# Substitutions in a nanobody modelled against nuclear transport factor 2

The target is nuclear transport factor 2 from Anaeramoeba flamelloides: MTDFEEIGKEFLSFYYDTFDNNREGLADLYQEESMLTYNGEQFKGQESILKKLTGLQFESIQHQLNDYQSHPSLQDSVLVSACGTIFIDKNENGINFSQVFLLAPVQGSNSYFIYNDIFSLNLN

The starting binder is a nanobody of 114 residues: QVQLVESGGGLVQAGGSLRLSCAASGSSIRIYTAGWYRQAPGKQRELVAAIKRDGSIDYADSVKGRFTLSRDNAKNTVYLQMNSLKPEDTAVYYCNVDLVRQYWGQGTQVTVSS

Co-folded model of the target and the binder:
């Protein structure tokens, strides 16, 4: 497994585990320059993005990944694409989703943050 | 998810040596910035040494020339060789890795007696 594939895998594992169990734990992944598009609605900055994500209403959620791809990108960033199924409130009828992240290096370190986040439900 | 297990701490006389180990599991240590922090009572946690993905190493000024950080990717482990120990090196030493968030070990006590 290449470094970019392993970086993408480690990131997605952390992201969805944290999302499904403690969404407030995602706060440090987003910065003021971060942008989220959530089903066509746009949010910019850590506070706005976290308000949207923590405001989603359900009792439980589980993301199940079906596939992912990870590419190196410009300026040492990593592009991560994921698709899968979300099960809300333990409903056996899942909803398909796709999500794309651009992971940018934190200046002066090998750490990453989410520079771009595009989430879509496939309701068709 | 990466998990970190520290070992090698203890009591040693000034001028002595210790070697700390941090074994990682669940992910490859080489994709992280990995290293050690320490915290003495009443003080803030401070960086001791860190090795980046490209192999470059940063040391705190107070430990340069006395401490050596190394990484063994095959054993998924980072090591801190501490020589010429001083009473002021007494602290809890924490293994740390960082990629998208920081992961910390439980800490291991190092006590240097005069």
């Amino acid at each position: 497994m290449t470094d970019f594939e392993e970086i993408g895998k480690e990131f997605l594992s952390f992201y969805y585990d944290t999302f499904d169990n403690n969404r407030e734990g995602l706060a440090d992944l987003y910065q003021e320059e971060s942008m989220l598009t959530y089903n066509g609605e746009q949010f910019k900055g850590q506070e706005s993005i976290l308000k949207k994500l923590t405001g989603l209403q359900f009792e439980s959620i589980q993301h199940q990944l079906n596939d992912y791809q990870s590419h190196p990108s410009l300026q040492d960033s990593v592009l991560v694409s994921a698709c899968g199924t979300i099960f809300i409130d333990k409903n056996e009828n899942g909803i398909n989703f796709s999500q794309v992240f651009l992971l940018a290096p934190v200046q002066g370190s090998n750490s990453y943050f989410i520079y771009n986040d595009i989430f879509s439900l496939n309701l068709n | 998810q990466v998990q970190l297990v520290e070992s090698g701490g203890g009591l040693v006389q000034a001028g002595g040596s210790l070697r700390l180990s941090c074994a990682a599991s669940g992910s490859s240590i080489r994709i992280y910035t990995a290293g050690w922090y320490r915290q003495a009572p009443g003080k803030q946690r401070e960086l001791v040494a860190a090795i980046k993905r490209d192999g470059s190493i940063d040391y705190a000024d107070s430990v340069k020339g006395r401490f050596t950080l190394s990484r063994d990717n095959a054993k998924n482990t980072v090591y801190l060789q501490m020589n010429s120990l001083k009473p002021e090196d007494t602290a809890v030493y924490y293994c740390n890795v960082d990629l998208v968030r920081q992961y910390w070990g439980q800490g291991t006590q190092v006590t240097v007696s005069s």

The site centres on the target's N-terminal helix, which carries acidic D3, E6 and E10 alongside nonpolar I7, F11 and F14. Nearby lie target L29, the loop residues N110 and S111, and the strand residues L103 and Y112. Numbering runs sequentially along each chain and follows no antibody convention.

All structures and outcomes here are computed rather than measured, each effect coming from a comparison of predicted interfaces. Each variant is made from, and compared with, the best design so far, called the parent.

1. I31L/R53K alters two binder loops. In CDR1, I31 rests against target D3, E6 and I7; in CDR2, R53 touches target I7, N110 and Y112 and hydrogen-bonds to the last. Introducing the pair is predicted to lower binding sharply, and the starting design remains the parent. The variant cannot be placed reliably on the target. Both substitutions conserve chemical class, so side-chain shape may matter, but their effects cannot be separated.

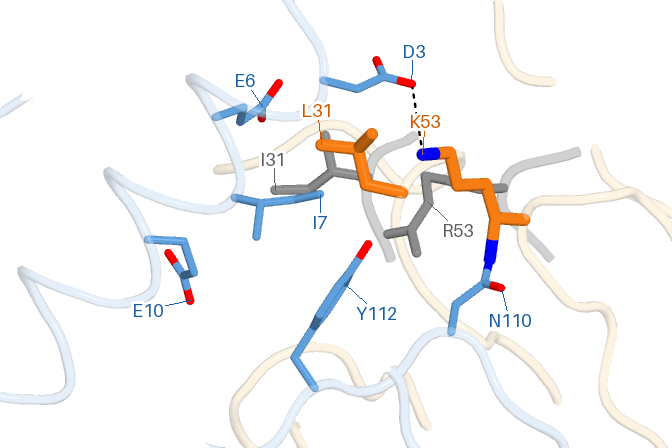
I31L/R53K is shown near target D3, E6, I7, N110 and Y112, with old side chains gray, new ones orange and target residues blue. Throughout, dashed lines are the polar contacts of just the one model drawn; the text counts only contacts that most of the models share.

2. L99W replaces a CDR3 leucine that contacts target I7, E10 and Y112 and shares a backbone hydrogen bond with Y112. Under this substitution, the interface is expected to become much weaker, so leucine stays. No dependable model of the complex emerges. The indole ring may be too bulky for the space that leucine occupies.

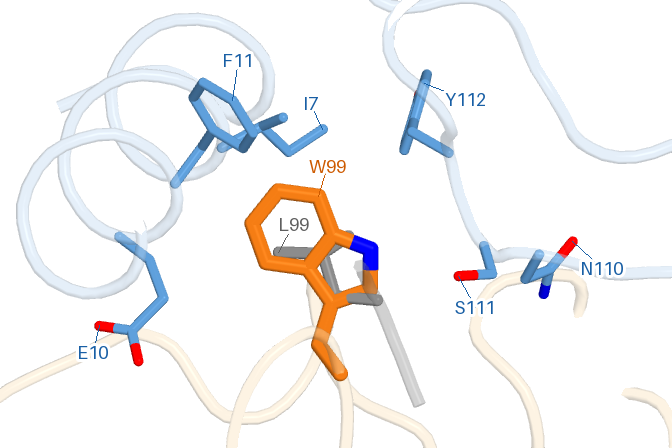
L99W is shown with target I7, E10, F11 and Y112.

3. S27N/D98N changes binder S27, which only grazes target E6 and E10, and binder D98, which hydrogen-bonds to target S111. Introduced into the parent, the pair produces a loss in predicted binding and is dropped. The new contacts are uncertain. A neutral amide may accept the serine's hydrogen bond less well than a carboxylate, although either substitution could be responsible.

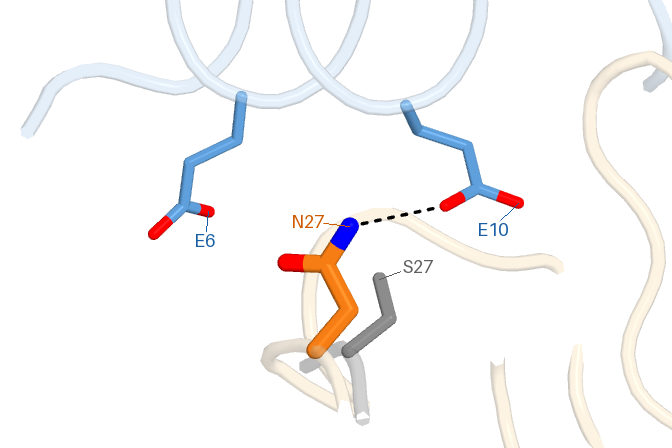
S27N is shown beside target E6 and E10.

4. Consider Y32I/D98E, where binder Y32 lies against target E10 and hydrogen-bonds to it, while binder D98 bonds to target S111. The pair worsens modelled binding greatly and is discarded, leaving no trustworthy arrangement to inspect. Isoleucine lacks the tyrosine hydroxyl and glutamate reaches farther than aspartate, so either polar contact could be disrupted.

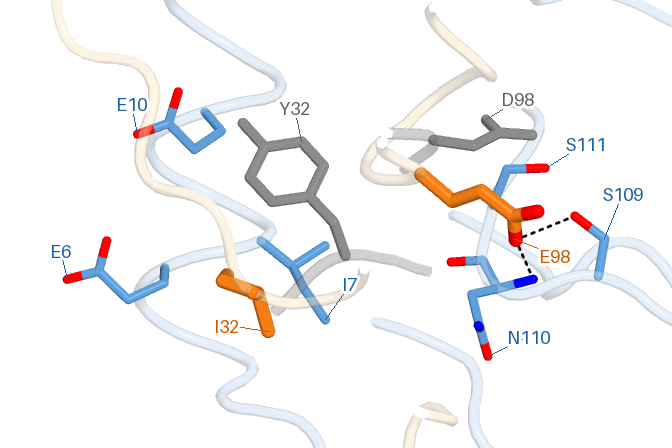
Y32I/D98E is shown with target E6, I7, E10, N110 and S111.

5. R30E reverses the charge of a CDR1 arginine that forms salt bridges with target D3 and E6. Predicted affinity goes down, and arginine is retained. The variant's position on the target is unresolved, but repulsion is a likely cause, since a carboxylate would face the acidic start of the helix.

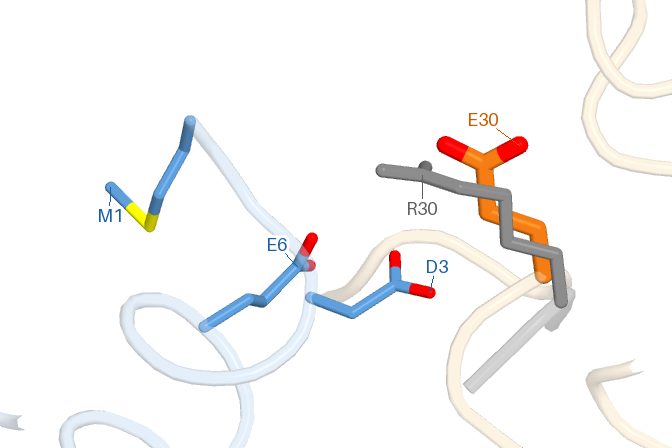
R30E is shown near target M1, D3 and E6.

6. I31T puts a smaller, polar residue in place of the binder isoleucine that lies against target D3, E6 and I7. With threonine, the binder is predicted to bind far less tightly, and the parent stands. No reliable contacts can be read. The loss probably reflects the reduced nonpolar surface available to cover target I7 and the carbon stems of the acidic side chains.

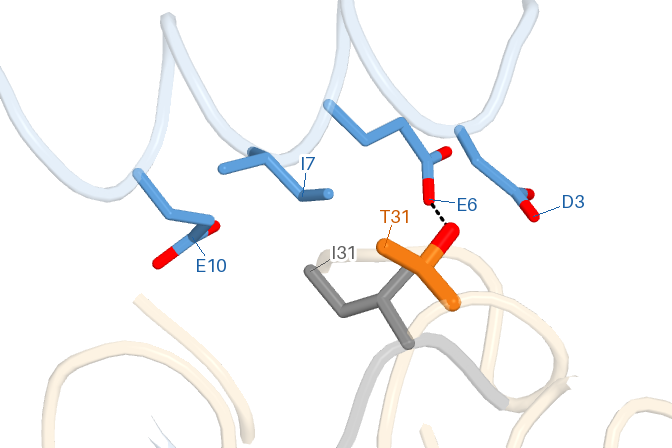
I31T is shown against target D3, E6, I7 and E10.

7. R30Q/V100I removes the binder charge paired with target D3 and E6, and enlarges a CDR3 valine that touches target F11, F14 and L29. Introducing both is expected to leave binding about the same, and neither is carried forward. Binder Q30 hydrogen-bonds to target D3, binder I100 contacts target F11 and F14 but not L29, and binder T33 gains a hydrogen bond to target N110. The salt bridges seem replaceable here, although gains and losses may be cancelling.

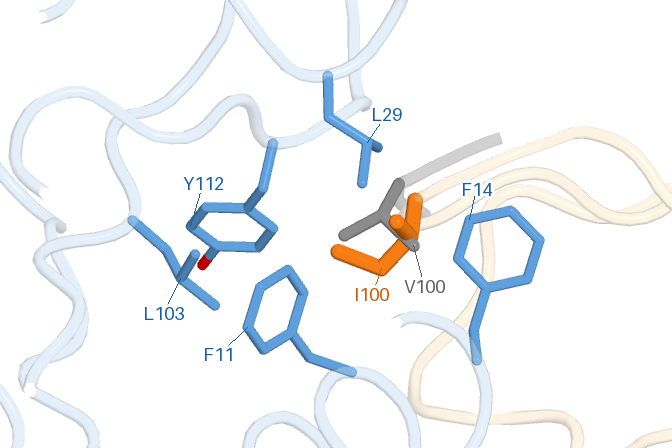
V100I is shown among target F11, F14, L29, L103 and Y112.

8. Y32G/V100I removes the binder ring that meets target E10 and again enlarges the valine facing target F11, F14 and L29. Under these substitutions, the computed interface becomes weaker, and the parent is kept. The bound geometry is uncertain. Glycine offers neither side-chain packing nor a hydroxyl and may loosen CDR1, but its effect is not isolated.

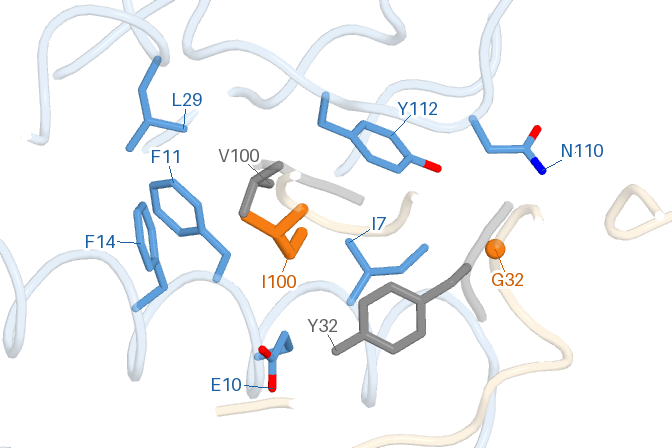
Y32G/V100I is shown with target E10, F11, F14 and L29.

9. I31A trims the binder side chain lying on target D3, E6 and I7 to a methyl group. Introduced into the parent, it produces a large loss in predicted binding and is set aside. Although no convincing complex results, the comparison with threonine is useful. Alanine adds no polar group, which suggests that lost bulk is enough to do the damage.

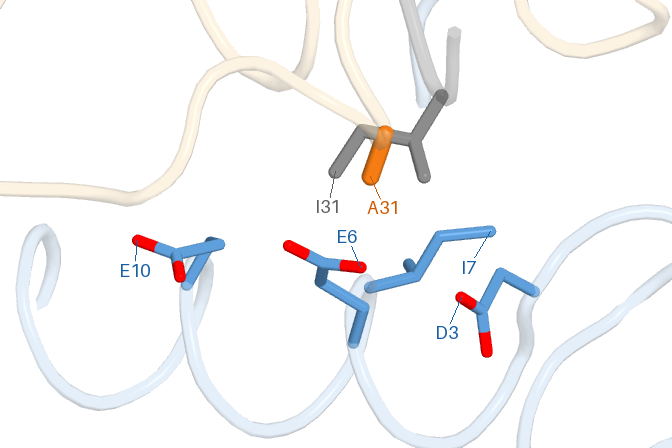
I31A is shown against target D3, E6, I7 and E10.

10. Consider S27Y, which places an aromatic ring where the CDR1 serine scarcely reaches target E6 and E10. It improves predicted binding, and this variant becomes the parent. Binder Y27 lies against target E6, K9 and E10, while binder R30 and D98 gain packing against target D3 and S111, respectively. The ring probably helps by covering helix surface that serine leaves exposed, since even charged side chains offer methylene groups for packing.

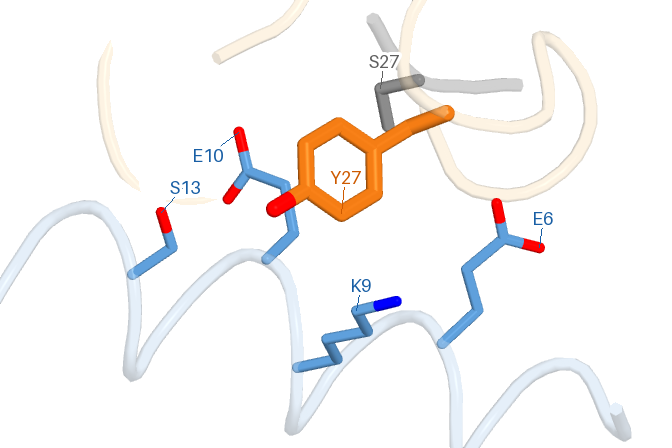
S27Y is shown beside target E6, K9, E10 and S13.

11. R30Y/V100K replaces the binder arginine that pairs with target D3 and E6, and the valine that in this parent contacts target F11, F14, L29 and Y112. Predicted affinity falls steeply, so neither substitution is kept. The new contacts cannot be assigned with confidence. Burying a lysine charge among nonpolar residues is probably costly, and losing the salt bridges may add to the cost.

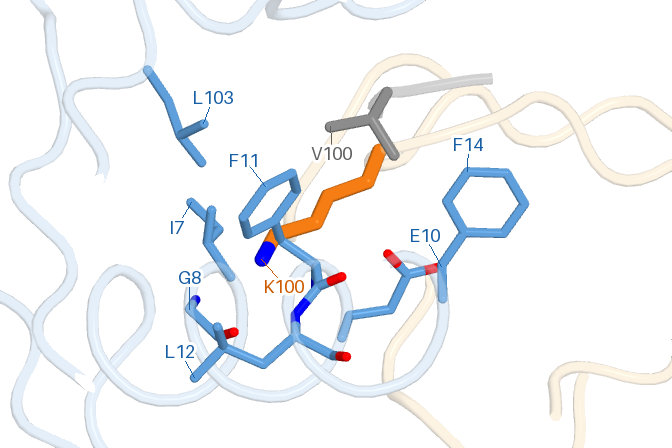
V100K is shown near target I7, F11, F14 and L103, with the variant superimposed on its parent.

12. I31L/Y103F shifts the branch point of binder I31, now touching target D3, E6, I7 and E10, and removes the hydroxyl from binder Y103, a CDR3 residue hydrogen-bonded to target E10. With both, the binder is expected to bind much less tightly, and the parent is unchanged. Its placement is unclear. Both variants containing I31L fare badly, consistent with a preference for isoleucine's shape, but each carries another substitution that could explain the loss.

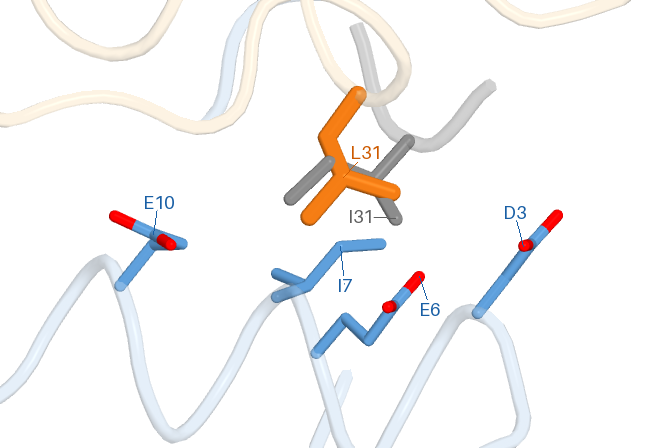
I31L is shown with target D3, E6, I7 and E10.

13. Y27S/V100W gives up the binder ring lying on target E6, K9 and E10, and puts tryptophan in place of the valine touching target F11, F14, L29 and Y112. Introducing the pair is predicted to raise binding, and it becomes the parent. Binder W100 spans target I7, E10, F11, F14, L103 and Y112, and binder S27 hydrogen-bonds to target E6. Binder T33 and R53 gain hydrogen bonds to target N110, while R53 loses its bond to target Y112. Only V100W now distinguishes this design from the start, and its indole probably fills the space between helix and strands more completely than valine.

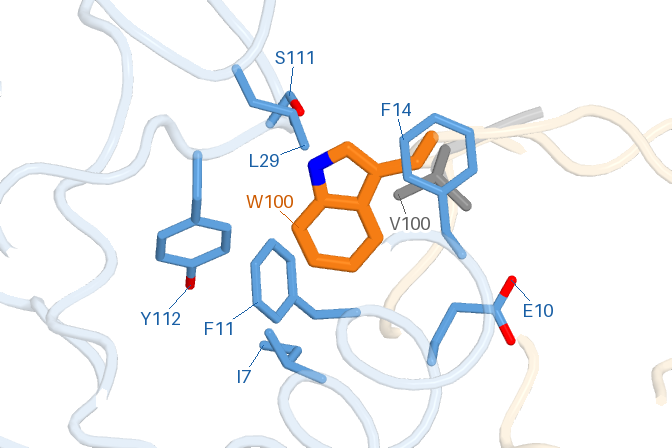
V100W is shown among target I7, E10, F11, F14 and Y112, with the earlier binder superimposed on the variant.

14. W100I exchanges the binder indole that contacts target I7, E10, F11, F14, L103 and Y112 for a smaller aliphatic group. Under this substitution, the modelled interface becomes far weaker, so tryptophan stays. Binder I100 reaches only target F11, F14 and Y112. Binder S27 and S28 lose their hydrogen bonds to target E6, although other polar contacts form. Nonpolar character alone seems insufficient to match a broad ring here.

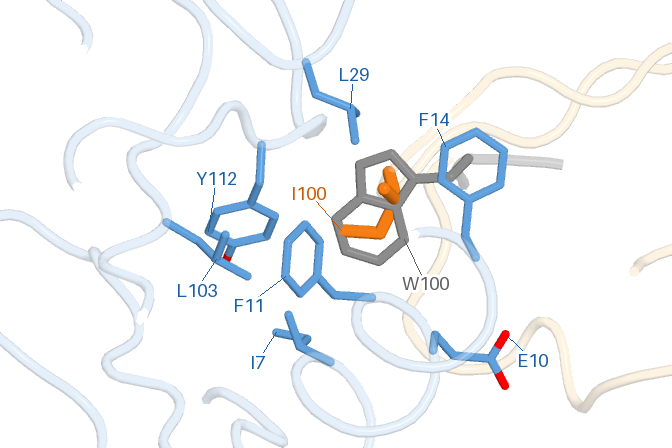
W100I is shown among target I7, F11, F14, L103 and Y112.

15. I31T is now made alongside W100, with the binder isoleucine again resting on target D3, E6 and I7. Introduced into this parent, it produces a large loss in computed binding and is rejected. Binder T31 still touches target D3 and E6 but misses I7, and binder S28 loses its hydrogen bonds to target E6. Isoleucine therefore appears both to supply a nonpolar contact and to help position CDR1.

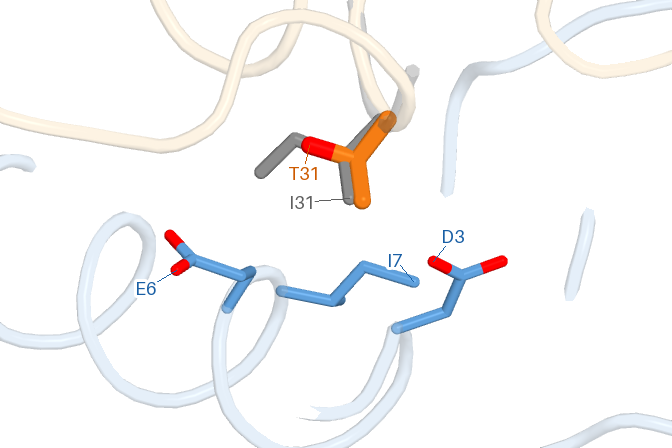
I31T is shown beside target D3, E6 and I7.

16. Consider Y32H/L99Y, which alters binder Y32, packed against and hydrogen-bonded to target E10, and binder L99, now only brushing target E10, N110 and S111. The pair markedly worsens predicted binding and is not adopted. Binder H32 keeps the hydrogen bond but loses the packing; binder Y99 bonds to the backbone of target E10 and touches E10 and F14. Hydrogen bonds from binder S27 and the S28 backbone shift from target E6 to E10. CDR1 may be displaced, but the contacts do not readily explain so large a loss.

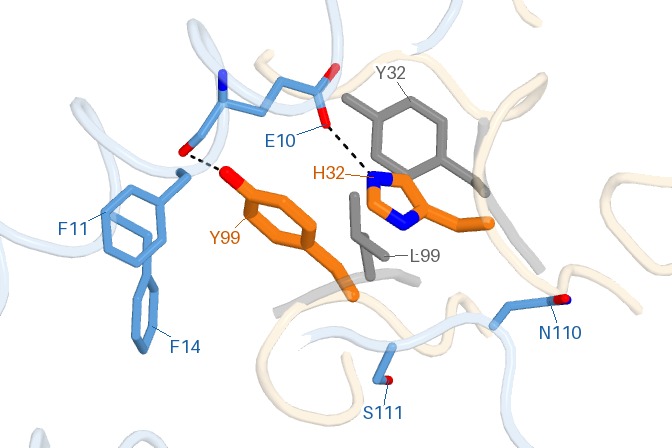
Y32H/L99Y is shown with target E10, F11, F14, N110 and S111.

17. R53S shortens the CDR2 arginine that lies against target N110 and shares hydrogen bonds with it. Predicted affinity drops sharply, and arginine is retained. Binder S53 makes only glancing contact with target N110, and binder S27, Y32 and R101 lose hydrogen bonds to target E6, E10 and S13, respectively. The long side chain may brace the nanobody against the target loop and so steady its contacts along the helix.

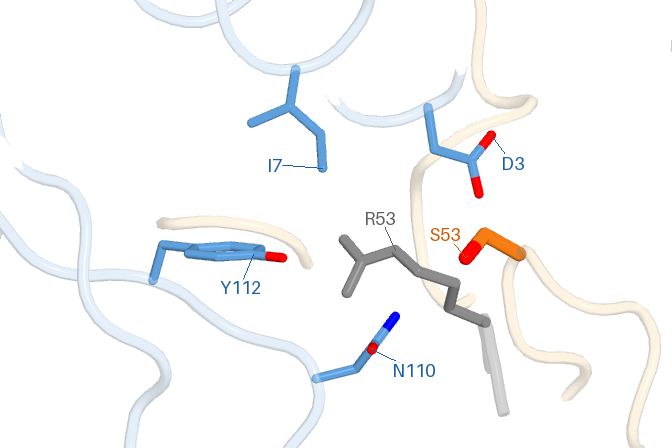
R53S is shown near target D3, I7, N110 and Y112.

The best design overall is variant 13: QVQLVESGGGLVQAGGSLRLSCAASGSSIRIYTAGWYRQAPGKQRELVAAIKRDGSIDYADSVKGRFTLSRDNAKNTVYLQMNSLKPEDTAVYYCNVDLWRQYWGQGTQVTVSS

It differs from the start only by V100W and is predicted to bind far better, although confidence in its modelled interface is moderate.

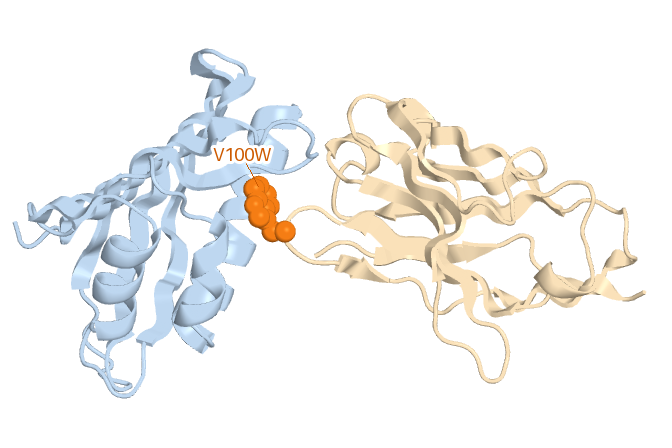
The final complex is shown with the target pale blue, the binder pale orange and the V100W side chain as orange spheres.

Against this target, the predictions favor a nonpolar core bordered by polar contacts. Binder position 100 does best with tryptophan, reaching target I7, F11, F14, L103 and Y112. Position 31 favors isoleucine against the start of the helix, and position 53 favors arginine against target N110.

Around that core, the final model places hydrogen-bond donors and positive charges opposite the target's acids: binder S27 and S28 meet target E6, binder Y32 and Y103 meet target E10, and binder R30 and R101 pair with target D3 and D17, respectively. Tyrosine at binder position 27 helps alongside V100 but is untested with W100.

The predictions disfavor smaller residues at binder positions 31, 53 and 100, negative charge at 30 and, in the starting design, tryptophan at 99. Lysine at 100, leucine at 31 and replacements of binder Y32, D98 or Y103 also warrant caution, although that evidence comes only from paired substitutions.